# Substitutions in a minibinder against an MmcQ/YjbR family protein

The target is an MmcQ/YjbR family DNA-binding protein from a Dehalococcoidia bacterium.

Target sequence: MNEMPPLLERIQAYAAGFEGAWPDNPWDHLDPVYKLANQRIFVFTGRTEDGGATVTVKLGKEAAEEAKLLPFVITAPYIGRHGWVMATVRNEAELDIVLPWIKRSYELVAPQPRSRPRARG

Starting binder sequence: SVLERVVEDLLELARKKGYVKTPEEDEDMLVQIAIQVDVLVKVTGKEFESPEEVLEALYEYFKKRFKGKETEIIVELVRIVLERYRRR

Computed backbone of the complex, before any changes:
Amino acid sequence: MNEMPPLLERIQAYAAGFEGAWPDNPWDHLDPVYKLANQRIFVFTGRTEDGGATVTVKLGKEAAEEAKLLPFVITAPYIGRHGWVMATVRNEAELDIVLPWIKRSYELVAPQPRSRPRARG
Amino acid sequence: SVLERVVEDLLELARKKGYVKTPEEDEDMLVQIAIQVDVLVKVTGKEFESPEEVLEALYEYFKKRFKGKETEIIVELVRIVLERYRRR
């Protein structure tokens, strides 16, 4: 018996684990996007008809060009100029590559402190 | 493509209306428009033949299913761009 969750469920659980992350599902039958408190999306999740898990994330322009050299990664439709890519994950090796990309996307999208921390001395 | 044309038309109108003032807001607006178009294609399974068809479908779908300020802005943009196509 396969005790590992489907790859898509593992991706979704990983995305949901980031501080402030919440799933938005404008259509109840579709896979969620994950948003932050600032309403910004940091990952789109989905599936292909043949069971692939799709993950769309922001990597930044330079990292996106490198990522697109991989055969399971393409320019994200419409938003690629902002350094977004779409990966279709079908195995553990691809998952291992994509999970750090979800973290990177979270970091790029998350609200940044205003550069001067509020110190109380 | 027809879908890319619609996305760009909506974003251009958002800029003209003043909904987008910074590069970060421009990216955020584009991302919001892009997800709605992508979901529309997935839920309908339709290959659209014209920008007007896409805009009609977006308008009908948004009016029934989405709430919130971002959705209201996009619905207004869709309505206006659709009206522009209908006058041509």

All structures and outcomes described here are computed predictions, and none has been measured in the laboratory.

## R65F

R65F is predicted to be neutral, so the starting design remains the running best. Arg65, in a binder loop, lies against the target's Trp27. Phenylalanine keeps that contact and also reaches target His29, while binder Lys67 gains a salt bridge to target Asp28. The added contacts bring no net advantage.

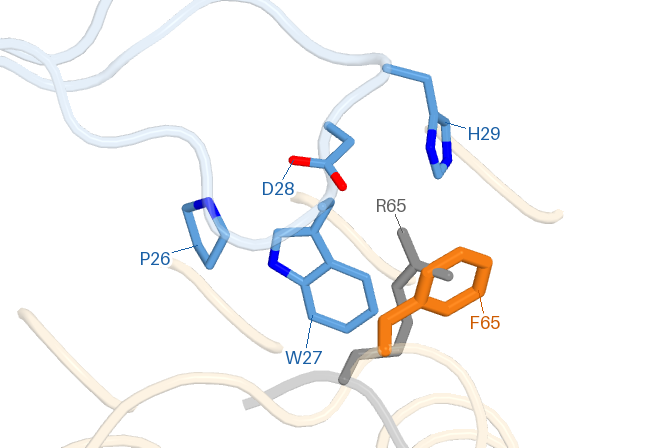
R65F beside target Trp27, Asp28 and His29, with the old side chain in gray, the new one in orange and target residues in blue. These views use one predicted model apiece and draw its polar contacts as dashes; the text counts only contacts that most of the models share.

## E24Y and F66Y

The candidate combining E24Y and F66Y underperforms in silico and is set aside. On binder helix 2, Glu24 only grazes target Arg40, whereas Tyr24 rests against it and forms a hydrogen bond. In the binder loop, Phe66 has no persistent target contact, and Tyr66 just brushes target Trp27. These contacts do not explain the decline, and neither substitution can be singled out.

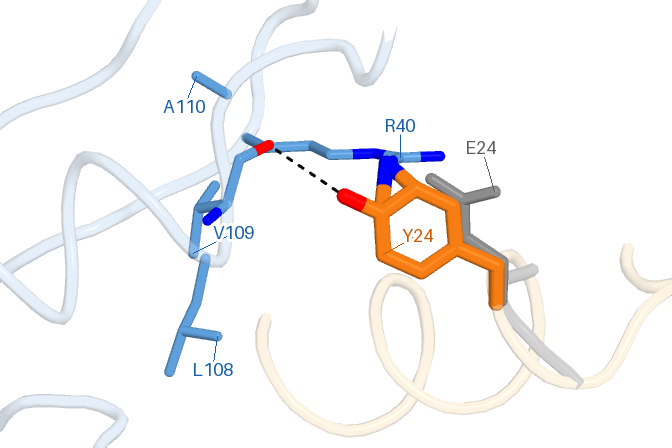
E24Y with target Arg40, Leu108, Val109 and Ala110.

## L3E

With L3E, predicted affinity holds level, and the substitution is not kept. Leu3 on binder helix 1 leans on target Tyr78, and glutamate does the same. Elsewhere, binder Leu40 picks up contact with target Trp27. Position 3 apparently does not need a fully hydrophobic side chain.

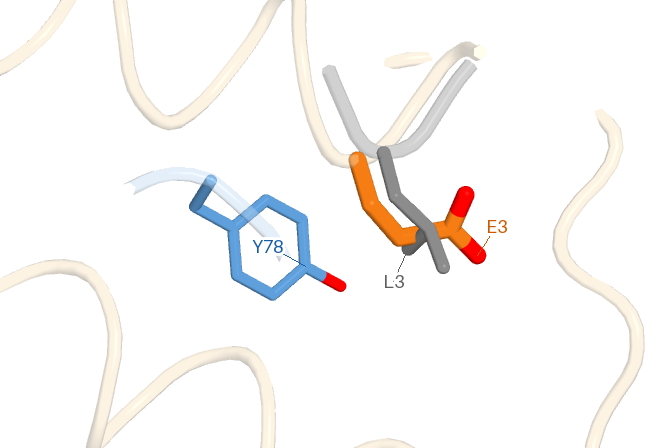
L3E with target Tyr78.

## V43K

V43K makes no appreciable difference in the model, leaving the running best unchanged. At this position on binder helix 2, valine and lysine both only skim target His29, which may be why a charge is tolerated. Binder Ile35 loses its contact with target Ile41 at no evident cost.

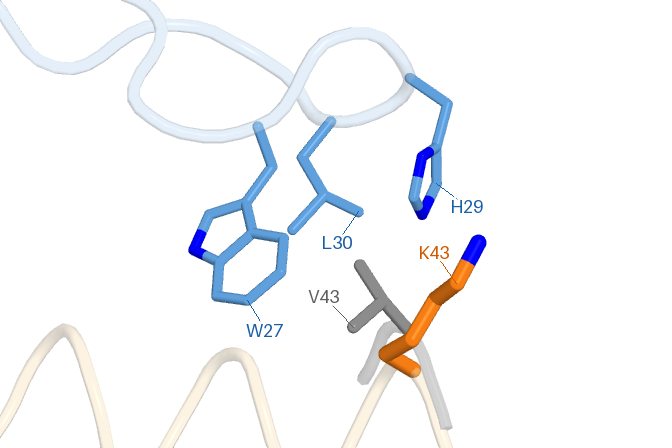
V43K with target Trp27, His29 and Leu30.

## L30I

Predicted affinity falls sharply with L30I, and the candidate is dropped. Leu30 on binder helix 2 sits against target Ile79, as does the isoleucine replacing it, so the contacts offer no explanation. Isoleucine branches closer to the backbone and may fit less comfortably in this particular packing arrangement.

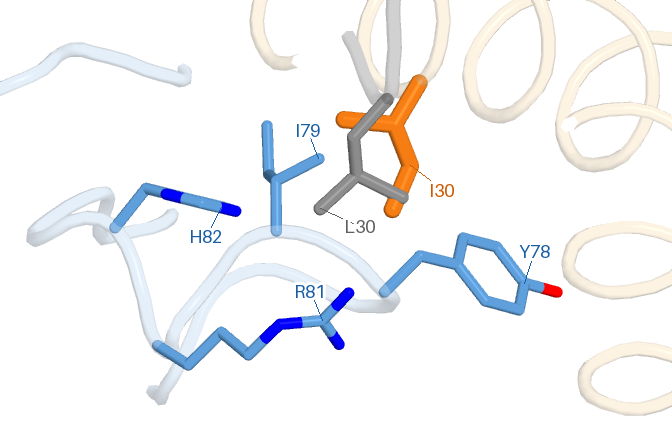
L30I with target Tyr78, Ile79, Arg81 and His82.

## D28E and V39M

Together, D28E and V39M are predicted to be neutral, and neither is carried forward. Both lie on binder helix 2. Glu28 preserves the packing and salt bridge that the binder's Asp28 makes with target Arg40. Val39 touches target Trp27, and the longer methionine extends to target Pro26 and Leu30 as well. Covering more of this target loop does not improve the candidate.

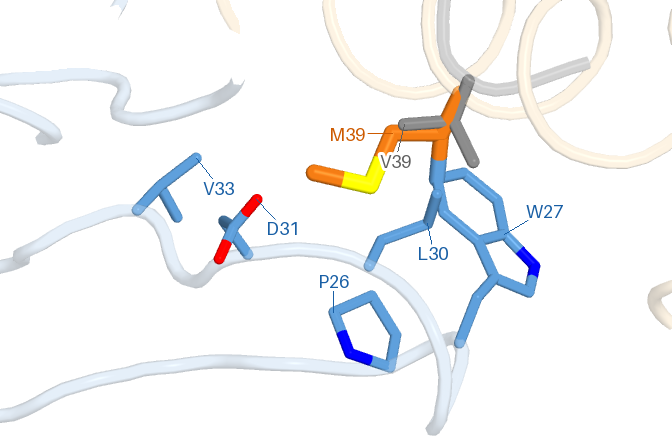
V39M with target Pro26, Trp27 and Leu30.

## L30I and I35M

The pair L30I and I35M performs on a par with the running best in silico and is not adopted. Binder Ile30 keeps the contact with target Ile79. Further along helix 2, Ile35 lies against target Ile41 and Phe44, and Met35 trades Ile41 for target Val33. Binder Asp26 also gains a salt bridge to target Arg81.

Because L30I alone is strongly deleterious in the model, I35M appears to compensate for it. One possibility is that the flexible methionine lets the helix settle in a way that accommodates the isoleucine.

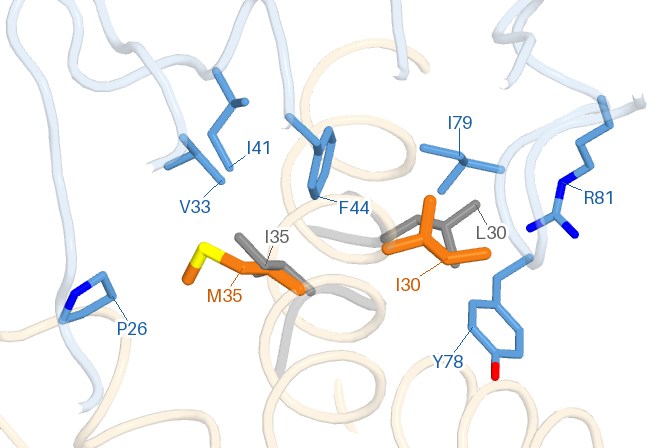
L30I and I35M with target Val33, Ile41, Phe44, Ile79 and Arg81.

## E27D

E27D gives a far poorer predicted binder and is discarded. Glu27 on binder helix 2 forms a salt bridge with target Lys58, rests against target His82 and hydrogen-bonds to target Trp84. Aspartate, shorter by one methylene, retains only the salt bridge. Binder Leu30 now meets His82, and binder Arg15 is no longer near the like charge of target Arg81, but these changes do not make up the loss. The site seems to need glutamate's reach, since negative charge alone is insufficient.

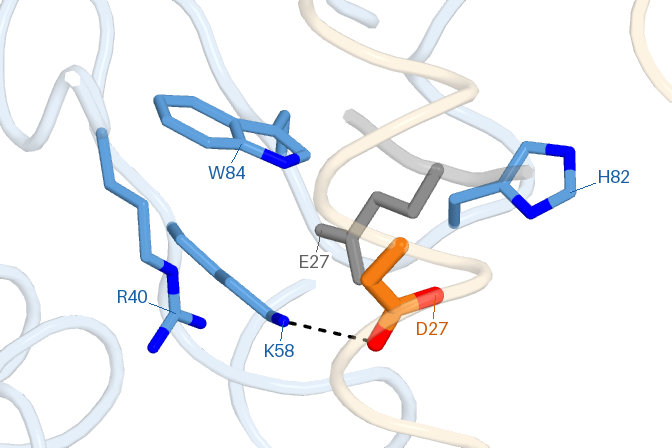
E27D with target Lys58, His82 and Trp84.

## E8I and I35M

A candidate with E8I and I35M is about as likely to bind, by the model, as the running best, which stays in place. On binder helix 1, Ile8 gives up the salt bridge from Glu8 to target Arg81 and finds no lasting partner. Binder Met35 keeps the contacts with target Ile41 and Phe44 and adds Val33. The salt bridge may be dispensable, or a gain from methionine may mask its loss.

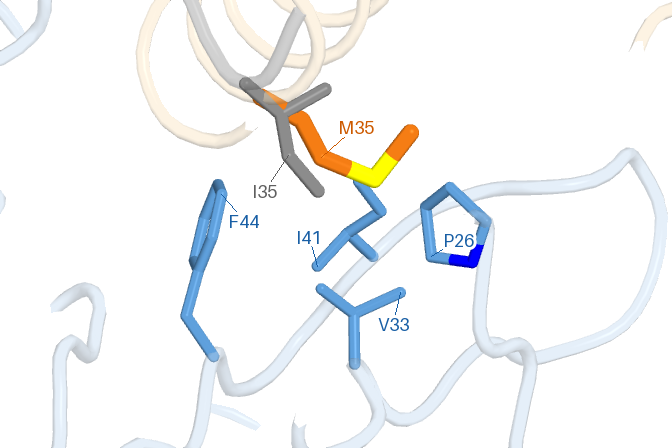
I35M with target Pro26, Val33, Ile41 and Phe44.

## L30Y

L30Y is predicted to be strongly deleterious and is not retained. Where the binder's leucine meets target Ile79, tyrosine lies against target Arg81 and His82 instead. The binder shifts, separating its Val7 from target Tyr78, its Val31 from target Ile41 and its Arg15 from target Arg81. The ring is probably too bulky for leucine's place, and accommodating it seems to cost hydrophobic packing on both helices 1 and 2.

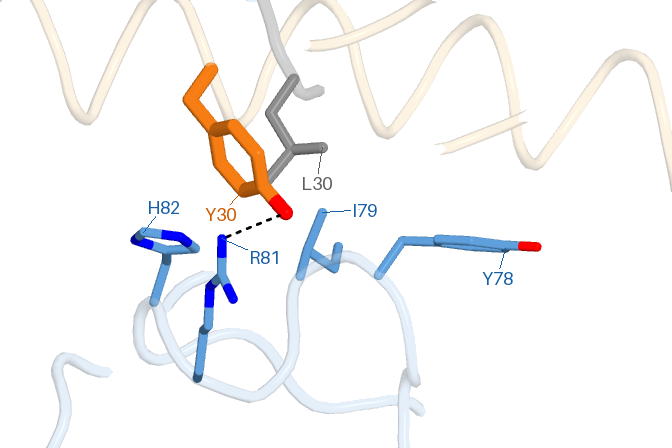
L30Y with target Tyr78, Ile79, Arg81 and His82.

## E27Q and R65E

With E27Q and R65E, predicted affinity drops steeply, so both are left behind. Binder Gln27 still touches target His82 and hydrogen-bonds to target Trp84, but the salt bridge to target Lys58 becomes a hydrogen bond. In the binder loop, Glu65 loses the contact that arginine makes with target Trp27. Removing the charge opposite Lys58 is a plausible cause, although its effect cannot be separated from that of R65E.

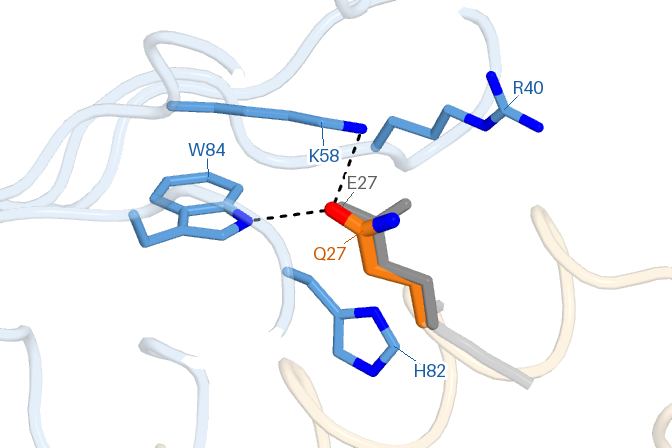
E27Q with target Lys58, His82 and Trp84.

## D26T

The D26T candidate underperforms by a wide margin in silico and is rejected. Asp26 on binder helix 2 makes only glancing contact with target His82, and threonine has no stable partner. So small a change in contacts does not account for the result. Threonine's branched side chain is generally unfavorable in helices and might disturb the neighboring Glu27.

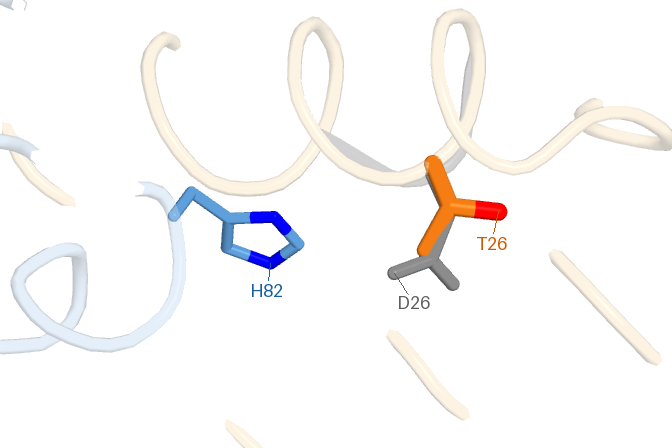
D26T with target His82.

## V31Y

V31Y makes the design much less likely to bind, by the model, and valine stays. Val31 on binder helix 2 nestles among the target's Ile41, Phe44, Ile79 and Trp84. With tyrosine there, the binder cannot be placed reliably, so no new contacts can be described. The likely reason is that this hydrophobic pocket fits a small side chain and has no room for a phenol ring.

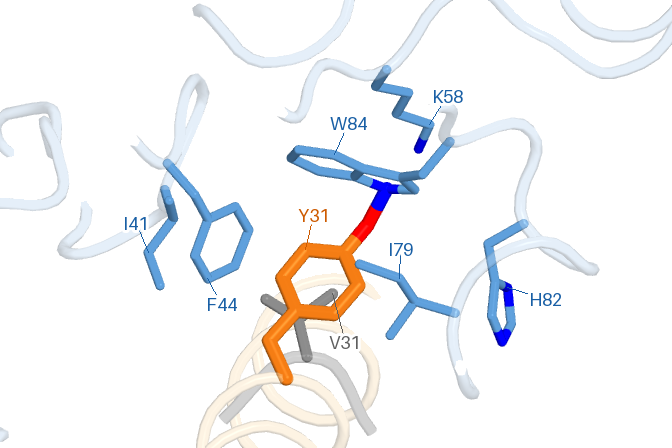
V31Y with target Ile41, Phe44, Ile79 and Trp84.

## I35R

I35R is predicted to be beneficial, and this candidate becomes the running best. On binder helix 2, arginine preserves isoleucine's packing against target Ile41 and Phe44 and adds target Val33. It also reaches target Asp24, forming a salt bridge and a hydrogen bond to that residue's backbone. Nearby, binder Gln32 gains a hydrogen bond to the backbone of target Gln39.

Arginine probably suits the site because its aliphatic stem covers the hydrophobic surface while its charged tip finds a polar partner beyond, which neither isoleucine nor methionine can do. This appears to outweigh its closeness to the positive charge of target Lys35.

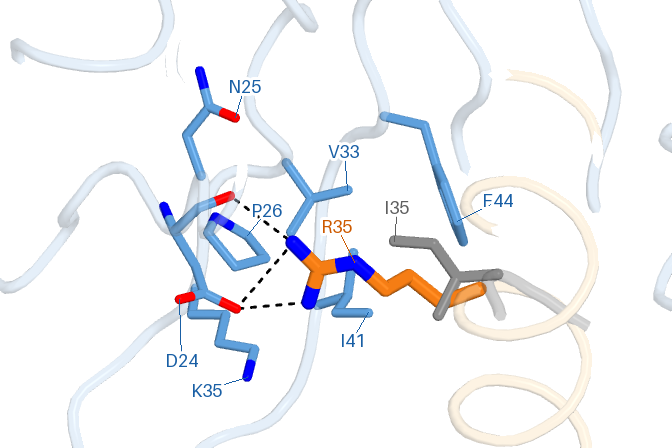
I35R with target Asp24, Val33, Lys35, Ile41 and Phe44.

## E27N and K42V

Adding E27N and K42V to the I35R design yields a much poorer predicted binder, and neither is kept. In the running best, binder Glu27 engages target Lys58, His82 and Trp84, while Lys42, also on helix 2, lies against target Leu30. The model finds no trustworthy arrangement for the new complex. Asparagine lacks both the length and the charge of glutamate, which fits the earlier losses at position 27, but K42V may also contribute.

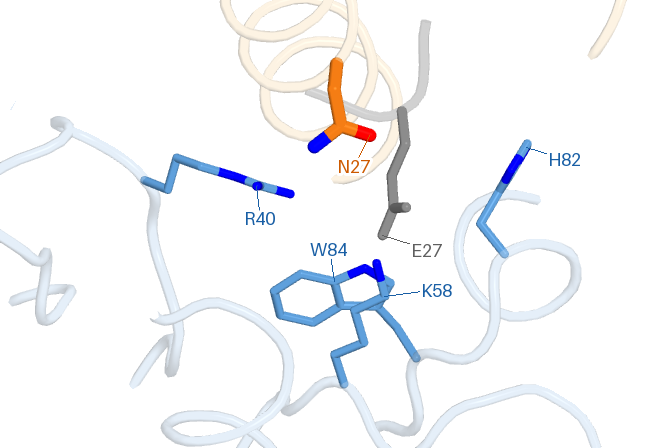
E27N with target Arg40, Lys58, His82 and Trp84.

## E49K

Predicted affinity is essentially unchanged by E49K, so the running best still carries only I35R. Position 49 lies in a binder loop, where neither glutamate nor lysine makes sustained contact with the target. The charge reversal is presumably too remote to matter.

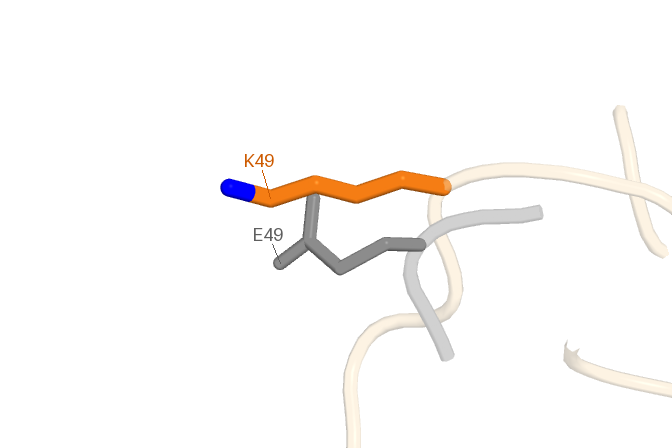
E49K, with no target residue close enough to be drawn.

## E25D and Q36Y

The candidate with E25D and Q36Y outperforms the running best in silico and replaces it. Both positions are on binder helix 2. In the I35R design neither Glu25 nor Gln36 holds a steady target contact, although Gln36 touches target Trp27 in the starting design. Now Asp25 forms a salt bridge with target Arg40, and Tyr36 lies against Trp27.

Binder Arg35 and Phe62 also come into contact with Trp27, and binder Arg65 gains a backbone hydrogen bond to it. Meanwhile, binder Asp28 loses its salt bridge to Arg40. Fuller enclosure of the tryptophan ring is a reasonable explanation for the gain, but neither substitution is tried alone, so the credit belongs to the pair.

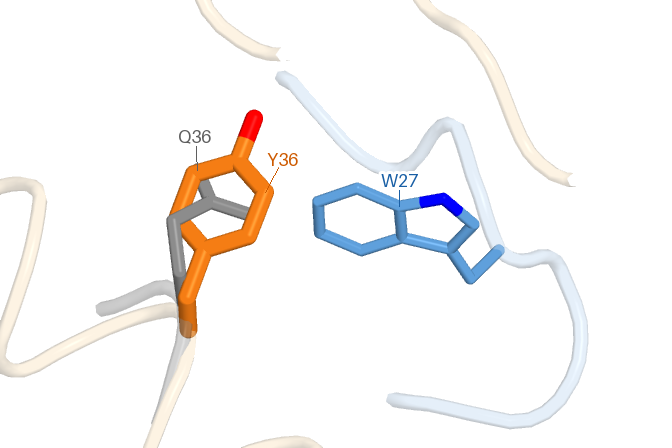
Q36Y with target Trp27.

## K67L

K67L comes out neutral in the predictions and is not taken up. In the running best, the binder's loop residue Lys67 forms a salt bridge with target Asp24 and touches target Pro26, but sits near the like charge of target Lys35. Leucine sheds both charge interactions and lies against target Pro26 and Trp27. Binder Arg35 gains packing against Asp24, while binder Arg65 loses its backbone hydrogen bond to Trp27. The gains and losses seem to cancel.

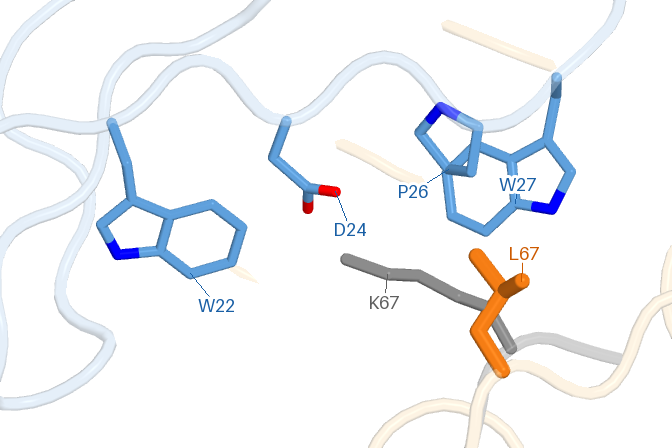
K67L with target Trp22, Asp24, Pro26 and Trp27.

## The design with E25D, I35R and Q36Y

The overall best design carries E25D, I35R and Q36Y. It is a far better predicted binder than the starting design, and its interface is modelled with confidence.

Final binder sequence: SVLERVVEDLLELARKKGYVKTPEDDEDMLVQIARYVDVLVKVTGKEFESPEEVLEALYEYFKKRFKGKETEIIVELVRIVLERYRRR

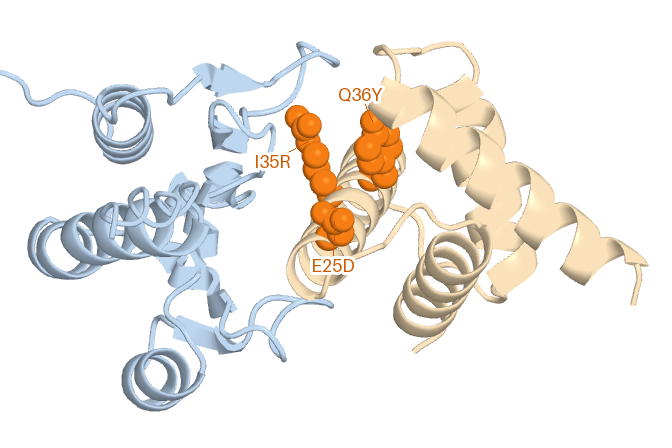
The whole final complex, with the target in pale blue, the binder in pale orange and the side chains that differ from the start as orange spheres.

## What the predictions favor

Binder helix 2 carries most of the interface, and its least forgiving contact positions are 27, 30 and 31. The predictions favor glutamate at 27, with the length and charge to engage target Lys58, His82 and Trp84 together. They favor leucine at 30, against target Ile79, and a small hydrophobic residue such as valine at 31, in the pocket formed by target Ile41, Phe44, Ile79 and Trp84. Binder helix 1 supports these by covering target Tyr78.

At binder position 35, the preferred side chain is arginine, which spans hydrophobic surface and reaches target Asp24. Tyrosine at 36, against target Trp27, is favored in combination with aspartate at 25, opposite target Arg40.

The predictions argue against shortening or neutralizing binder Glu27, placing tyrosine at 30 or 31, introducing threonine at 26, and using isoleucine at 30 without a compensating change. Extra contacts alone are a poor guide: candidates that add them at binder positions 39 and 65 are predicted to be neutral, and the one with tyrosines at 24 and 66 is a poorer predicted binder.